# Nanobody design against SwrD

The target was the swarming motility protein SwrD from Oscillospiraceae.

Target sequence: MIELTQLNGAPFLLNCNLIETIENIPETKISLTTGKYYLVQEERKEIIRKIISYQRMIYKNMICIEGLRPQD

Starting nanobody, numbered sequentially along the chain: QVQLVESGGGSVQAGGSLRLSCAASGSSISNYYVGWYRQAPGKQRELVAAIAANGRTKYADFVKGRFTISRDNAKNTVYLQMNSLKPEDTAVYYCKALDESYHEYSSDDEYWGQGTQVTVSS

Predicted complex (target, then binder):
């Protein structure tokens, strides 16, 4: 789940596994695999950063081998 | 439900100006995100400019400061002021509205006008 901001400024959580495409002209349009879409205030690069950050957190929590502290 | 009617199109010489109007009825436009789109023959419809309910604006790169989008909630109308028009701006111009009280949209939630022709001669 990543937190995004509606055009009116209200926050919401999105299941990023549902994202099919992200278009950034002129507003950021997130199209879902369900056929629905959102318009959000975040730019495409920021959304990608949030997805990567979320995936890194999941991956680090799944690794319980040597040296359990995160590598930042 | 909102109905949109575009007006203000016409023919002008290159370098001229036009002001397009997107008049709304059936609901107040004050809570709507409104975008202007254009479609030239044989080309895909492309976004030109958009204005959010809070007044924030966005423009396509090809506009390059020549167009200005604005809203007048008292008149329930969104405008596109087009200056320094070029022959490449020749297209049918459409307005689209999305109700910002929702945050998830499908094609059924999009309200479109009928379009207004803009022709720019060299």
């Amino acid at each position: 789940m990543i937190e995004l901001t509606q055009l009116n400024g209200a926050p919401f959580l999105l299941n990023c596994n549902l994202i099919e495409t992200i278009e950034n002209i002129p507003e950021t349009k997130i199209s879902l695999t369900t056929g629905k879409y959102y318009l959000v205030q975040e730019e495409r690069k920021e959304i990608i950063r949030k997805i990567i950050s979320y995936q890194r957190m999941i991956y680090k929590n799944m690794i319980c081998i040597e040296g359990l502290r995160p590598q930042d | 439900q909102v109905q949109l009617v575009e007006s203000g199109g016409g023919s002008v010489q290159a370098g001229g100006s036009l002001r397009l109007s997107c008049a709304a009825s059936g609901s107040s436009i004050s809570n709507y995100y409104v975008g202007w789109y254009r479609q030239a023959p044989g080309k895909q419809r492309e976004l030109v400019a958009a204005i959010a309910a809070n007044g924030r604006t966005k423009y396509a790169d090809f506009v390059k400061g020549r167009f200005t989008i604005s809203r007048d909630n008292a008149k329930n109308t969104v405008y596109l002021q087009m200056n320094s028009l070029k022959p490449e701006d020749t297209a049918v111009y459409y307005c689209k509205a999305l109700d910002e009280s929702y945050h998830e949209y499908s094609s059924d939630d999009e309200y479109w006008g009928q379009g207004t022709q803009v022709t720019v001669s060299s």

Every structure and binding outcome below came from prediction, and none was measured.

## CDR1 and CDR3 around Leu39

Round 1 introduced Y33W in CDR1 and Y105W in CDR3, and predicted binding became much stronger. Like the tyrosine before it, Trp33 lay against the target's Leu7, Glu27 and Leu39, but it added a hydrogen bond to Glu27. Trp105 kept the backbone-to-backbone hydrogen bond and packing with target Tyr37 and also reached Leu39, which the binder's Leu98 stopped touching. The larger rings probably covered this hydrophobic patch better, though their contributions could not be separated. This design became the template.

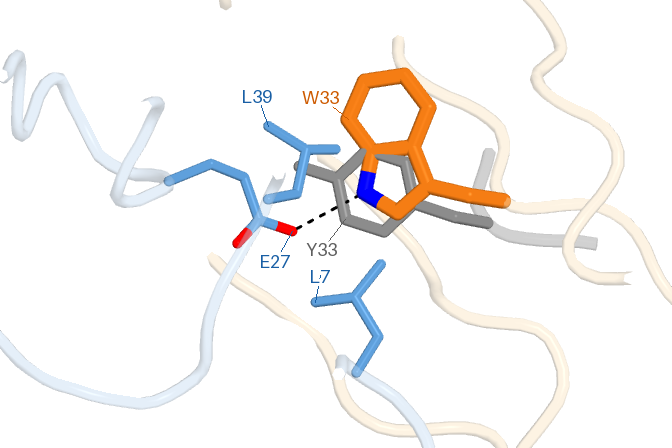
Y33W beside target Leu7, Glu27 and Leu39, with the old side chain in gray, the new one in orange and target residues in blue. Here and below, any dashes link polar atoms that lie close in one sampled model; some don't hold up in repeat predictions, and the text doesn't count them.

## The loops at Leu7 and Pro26

Round 2 paired Y59F in CDR2 with E100D in CDR3. Predicted binding was sharply reduced. Position 59 only grazed target Pro26 with either ring, while the shorter Asp100 gave up most of the contact that Glu100 had made with target Leu7. Glutamate's extra methylene may have supplied useful reach, but an effect of the missing tyrosine hydroxyl could not be excluded.

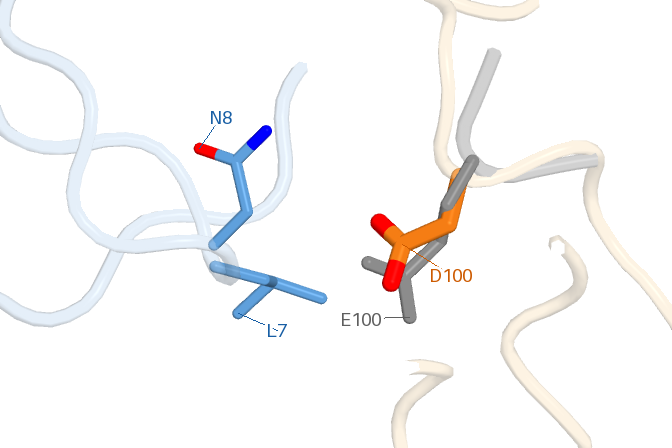
E100D with target Leu7 and Asn8.

With R56P and K58P in round 3, both in CDR2, predicted binding was much weaker. Arg56 had formed a salt bridge with target Glu27, and Lys58 another with target Glu43. Pro56 made no lasting contact, and Pro58 still rested against Pro26 and Glu27 but had no charge to offer. Framework Leu47 also lost touch with Glu27. This acidic surface likely needed positive partners, and the prolines may have strained the backbone too.

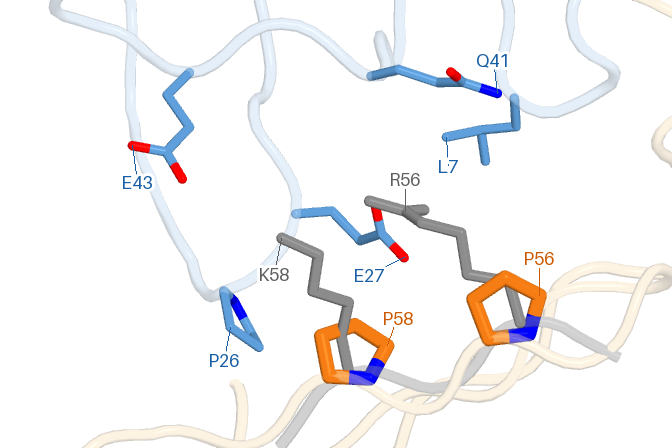
R56P and K58P with target Leu7, Pro26, Glu27, Gln41 and Glu43.

## Tyr37 and the neighboring Leu39 patch

In round 4, the CDR3 mutations W105Q and E110I greatly reduced predicted binding. The variant could not be placed on the target with confidence. In the template, Trp105 and Glu110 both packed against target Tyr37 and hydrogen-bonded to it. Glutamine lacks the broad ring, and isoleucine cannot make a side-chain hydrogen bond, so the hold on Tyr37 was plausibly weakened from both sides.

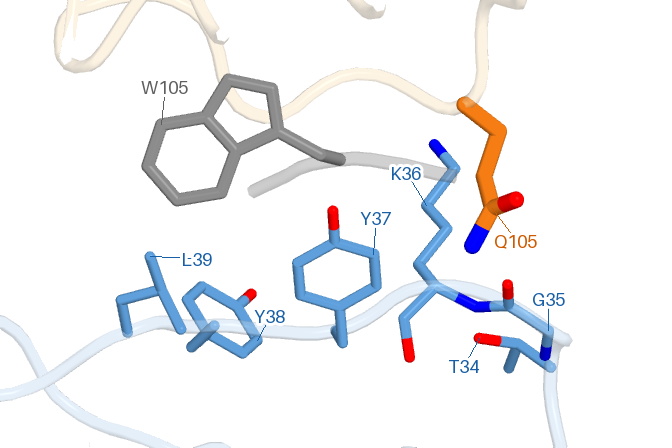
W105Q, laid onto the template's pose, with target Thr34, Gly35, Lys36, Tyr37, Tyr38 and Leu39.

Round 5 combined the reversion W33Y with Y59F, and predicted binding came out far weaker. Tyr33 still met target Leu7, Glu27 and Leu39, but the hydrogen bond to Glu27 disappeared, as did binder Leu47's contact with that residue. Phe59 again only brushed Pro26. The result fitted a preference for tryptophan at 33, although Y59F, shared with round 2, might have contributed to both losses.

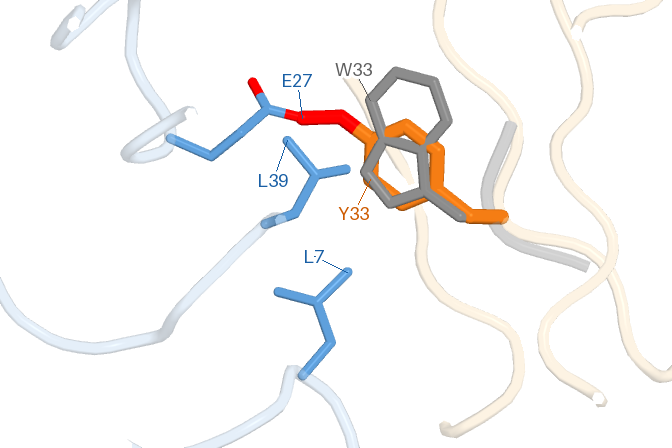
W33Y with target Leu7, Glu27 and Leu39.

## The Gln6 and Lys36 strands and the surface near Glu27

Round 6 brought together K58F, E100F, H103N and E110H. Predicted binding fell steeply, and no reliable pose emerged. The replaced residues had supplied the salt bridge to target Glu43 (Lys58), packing on Leu7 (Glu100), and hydrogen bonds to Gln6 (His103) and Tyr37 (Glu110). Phenylalanine could not preserve the salt bridge, but with so much of the interface altered, no single cause could be assigned.

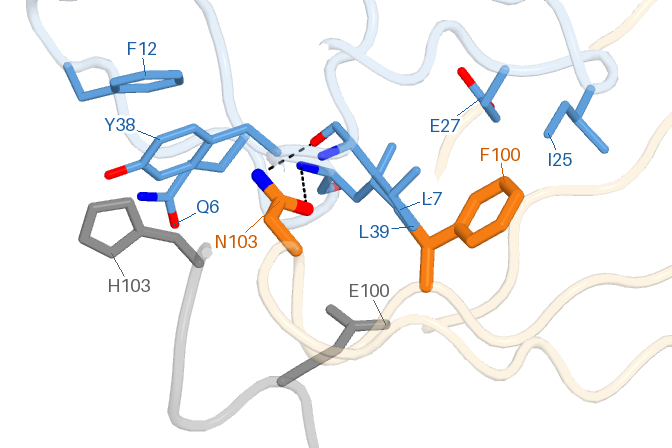
H103N and E100F with target Gln6, Leu7, Phe12, Ile25, Glu27, Tyr38 and Leu39.

A50L in CDR2 joined E104S, S106K and E110D in round 7, and predicted binding was heavily reduced. This complex also lacked a trustworthy model. Glu104 had packed against target Lys36 and Tyr38, forming a salt bridge with the former and a hydrogen bond with the latter, and serine was probably too short to replace it. Lys106 may also have brought like charge near Lys36. Leu50 added bulk where alanine had touched target Glu27, and Asp110 shortened a partner of Tyr37.

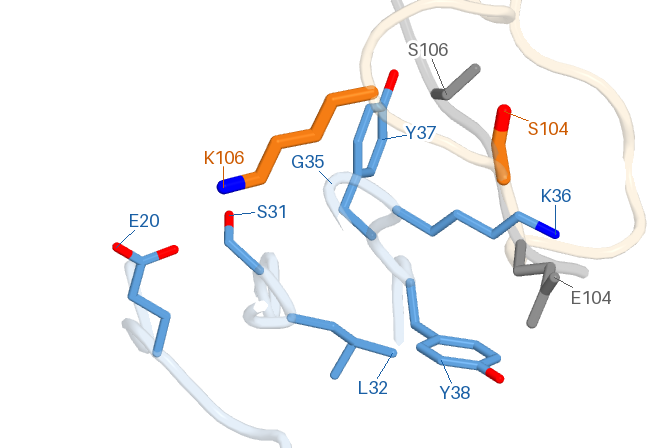
E104S and S106K, laid onto the template's pose, with target Glu20, Ser31, Leu32, Gly35, Lys36, Tyr37 and Tyr38.

Round 8 tested E104Y with W105Y, giving much weaker predicted binding and no dependable pose. Tyrosine at 104 removed the charge that had paired with target Lys36, while tyrosine at 105 restored the ring that had not reached Leu39 in the starting design. The combination may have left CDR3 poorly anchored, but it did not show how either mutation would behave alone.

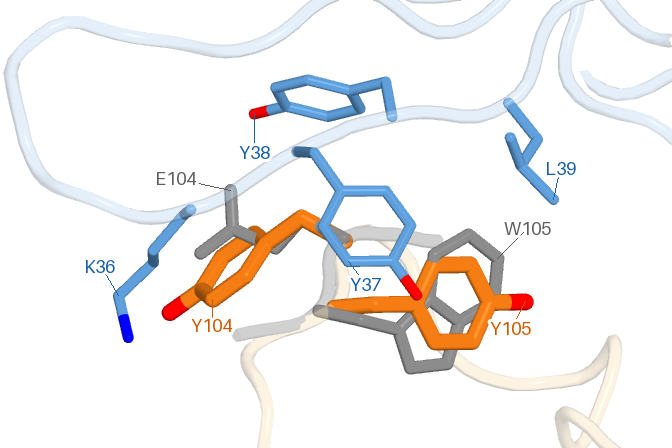
E104Y and W105Y with target Lys36, Tyr37, Tyr38 and Leu39.

For A50I and E104P in round 9, predicted binding was again greatly reduced, with the binder's placement uncertain. Branched isoleucine might have crowded target Glu27. Proline removed the glutamate that engaged Lys36 and Tyr38, and it may have distorted the backbone just before Trp105's hydrogen bond to target Tyr37.

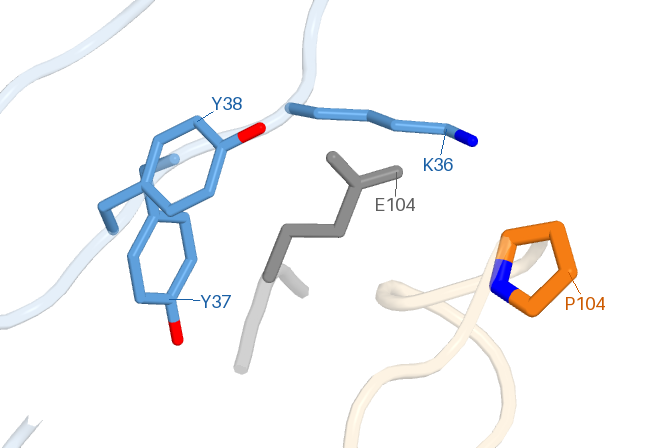
E104P, laid onto the template's pose, with target Lys36, Tyr37 and Tyr38.

Round 10 introduced Y59R and S106V. Predicted binding was far weaker. Arg59, like tyrosine, made only a glancing contact with target Pro26. Ser106 had skimmed Gly35, Lys36 and Tyr37, whereas Val106 packed against Lys36. These contacts did not explain the loss, and the round 1 design remained the template.

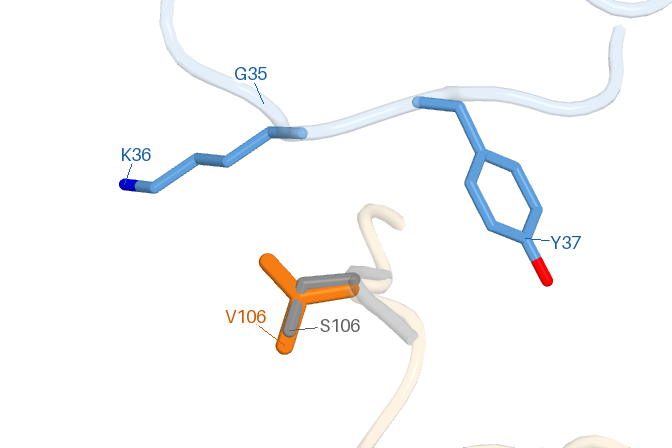
S106V with target Gly35, Lys36 and Tyr37.

## CDR3 around Tyr38 and CDR2 at Glu27

In round 11, A50P and N54S in CDR2 accompanied H103L and E104Y in CDR3, and predicted binding improved. Leu103 gave up histidine's hydrogen bond to target Gln6 but kept the packing there and extended it to Phe12 and Tyr38. Tyr104 stayed against Lys36 and Tyr38 without glutamate's salt bridge or hydrogen bond. Pro50 touched Glu27 as alanine had, while Ser54 lost asparagine's hydrogen bond to the backbone of target Leu7. The binder's Trp33, Leu47 and Lys58 no longer packed against Glu27.

Better nonpolar coverage around the target's aromatic rings may have outweighed the lost polar bonds, and proline may have stiffened CDR2. No mutation could be credited individually, and all four passed into the new template.

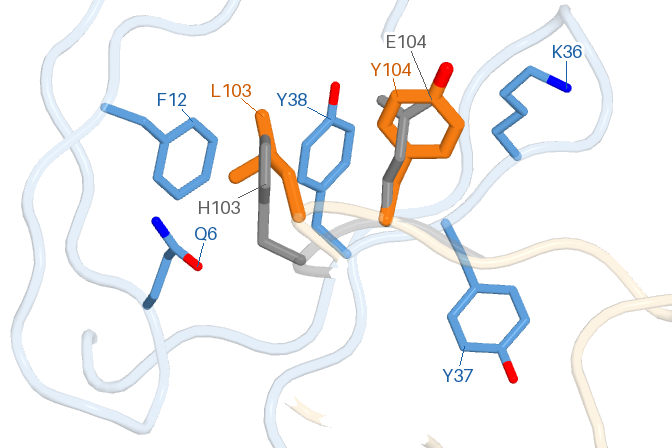
H103L and E104Y with target Gln6, Phe12, Lys36, Tyr37 and Tyr38.

Round 12 made the reversions L103H and W105Y, which weakened predicted binding. His103 regained the hydrogen bond to target Gln6 but lost Phe12 and Tyr38. Tyr105 kept its hold on Tyr37 but lacked tryptophan's contacts with Tyr38 and Leu39. Binder Glu100 traded packing on Leu7 for a backbone hydrogen bond with Asn8. The new polar bonds apparently did not make up for the lost packing. This variant did keep a pose, however, and it differed from the round 8 variant only by A50P and N54S, suggesting that this CDR2 pair helped.

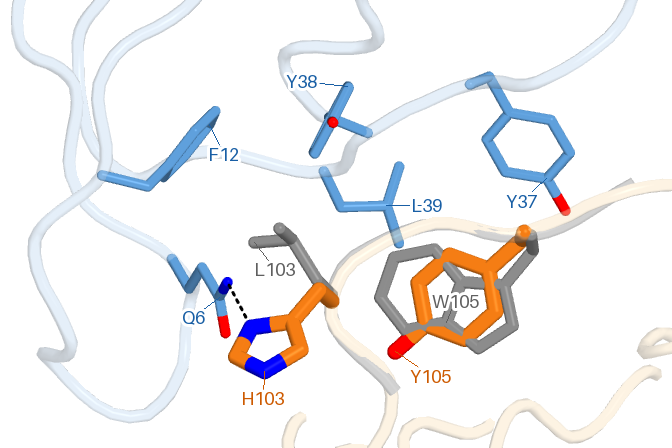
L103H and W105Y with target Gln6, Phe12, Tyr37, Tyr38 and Leu39.

R56S, L98Y, Y104H and S106N followed in round 13. Predicted binding was much reduced, and the complex could not be modelled confidently. Serine could not maintain Arg56's salt bridge to target Glu27, tyrosine enlarged the leucine that had rested on Tyr37, and histidine offered Lys36 and Tyr38 a smaller, more polar ring. Asn106 altered a position that had only lightly touched the target. Any of these could have contributed.

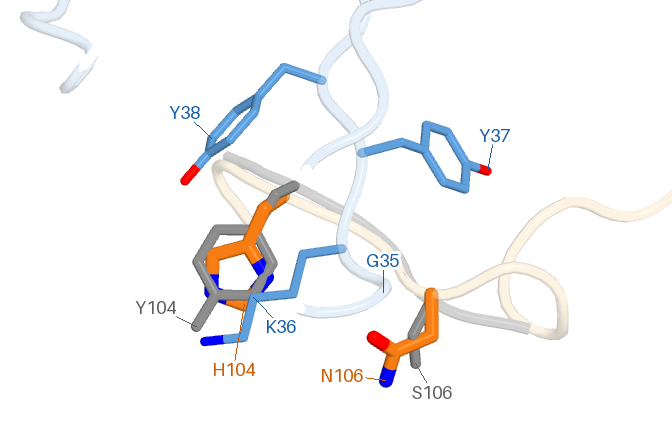
Y104H and S106N with target Gly35, Lys36, Tyr37 and Tyr38.

Round 14 paired Y104N with S106G and gave far weaker predicted binding, without a convincing pose. Asparagine probably could not span target Lys36 and Tyr38 as tyrosine had. Ser106 had made little contact, so any harm from glycine more likely came from loosening the backbone beside Trp105.

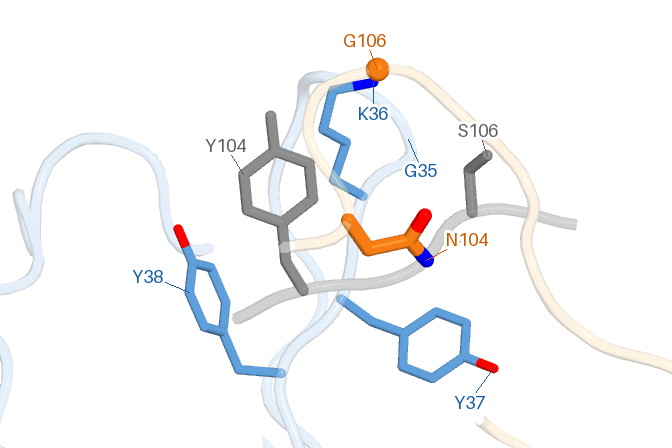
Y104N and S106G, laid onto the template's pose, with target Gly35, Lys36, Tyr37 and Tyr38.

Under P50N and W105N in round 15, predicted binding dropped sharply. Asn105 preserved the backbone hydrogen bond and packing with target Tyr37 but lost Tyr38 and Leu39, and binder Glu100 came away from Leu7. Asn50 still touched target Glu27, which also regained packing from Trp33 and Lys58 and formed a salt bridge with the lysine. Those gains did not compensate, suggesting that the large ring at 105, the proline at 50, or both mattered more.

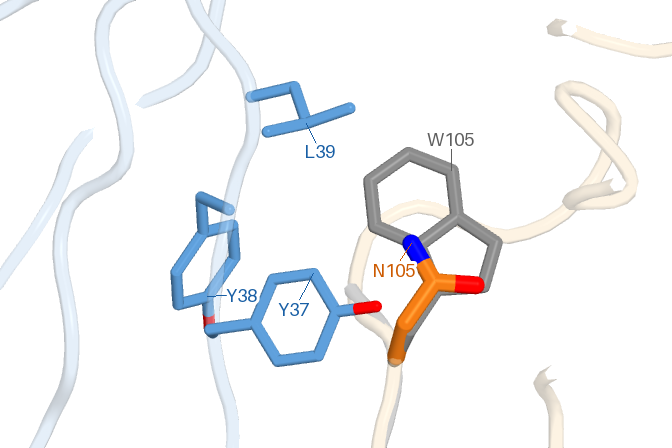
W105N with target Tyr37, Tyr38 and Leu39.

Round 16 combined P50A with Y104T, and predicted binding was reduced. Ala50 kept the contact with target Glu27, and binder Trp33 packed against that residue again. Thr104 retained Tyr38 and hydrogen-bonded to the backbone of Tyr37, but it no longer reached Lys36. Either the smaller contact surface or the loss of proline's rigidity could have accounted for the decline.

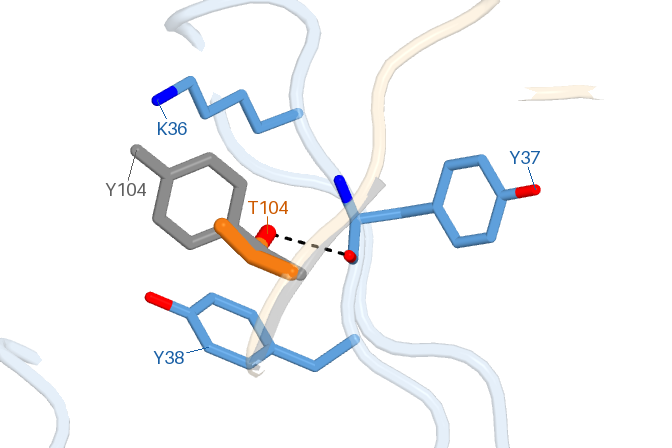
Y104T with target Lys36, Tyr37 and Tyr38.

## The resulting design

The round 11 design was the best overall, carrying Y33W, A50P, N54S, H103L, E104Y and Y105W. Its interface was modelled with confidence, and its predicted binding was much stronger than that of the starting nanobody.

Final sequence: QVQLVESGGGSVQAGGSLRLSCAASGSSISNYWVGWYRQAPGKQRELVAPIAASGRTKYADFVKGRFTISRDNAKNTVYLQMNSLKPEDTAVYYCKALDESYLYWSSDDEYWGQGTQVTVSS

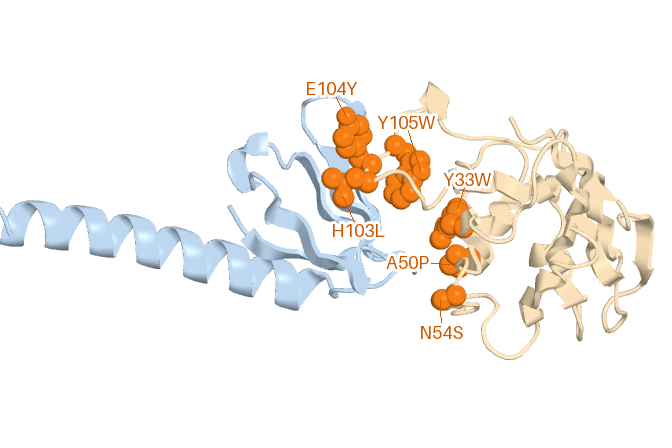
The whole final complex, with the target in pale blue, the binder in pale orange and side chains that differ from the start as orange spheres.

## What SwrD wants from a binder

The predictions favored broad, largely nonpolar coverage of the target strand from Lys36 to Leu39 and the neighboring Gln6, Leu7 and Phe12. On the binder, that meant tryptophan at 33 over Leu7 and Leu39, leucine at 103 against Gln6, Phe12 and Tyr38, and tryptophan at 105 across Tyr37, Tyr38 and Leu39, with its backbone bonded to Tyr37. Position 104 suited a side chain long enough to meet both Lys36 and Tyr38, either glutamate or, in the right surroundings, tyrosine.

Around this core, the favored design kept positive Arg56 and Lys58 opposite target Glu27 and Glu43, with compact Pro50 beside Glu27 and Leu47 on Pro26. Its Leu98 and hydrogen-bonding Glu110 supported target Tyr37, while Glu100 reached Leu7.

The predictions disfavored smaller side chains at 33 and 105, short ones at 104, leucine or isoleucine at 50, and removal of the CDR2 positive charges. Variants that replaced Glu110, or even the lightly contacting Tyr59 or Ser106, also fared poorly. Because mutations always came in groups, these preferences were better supported for combinations than for any single residue.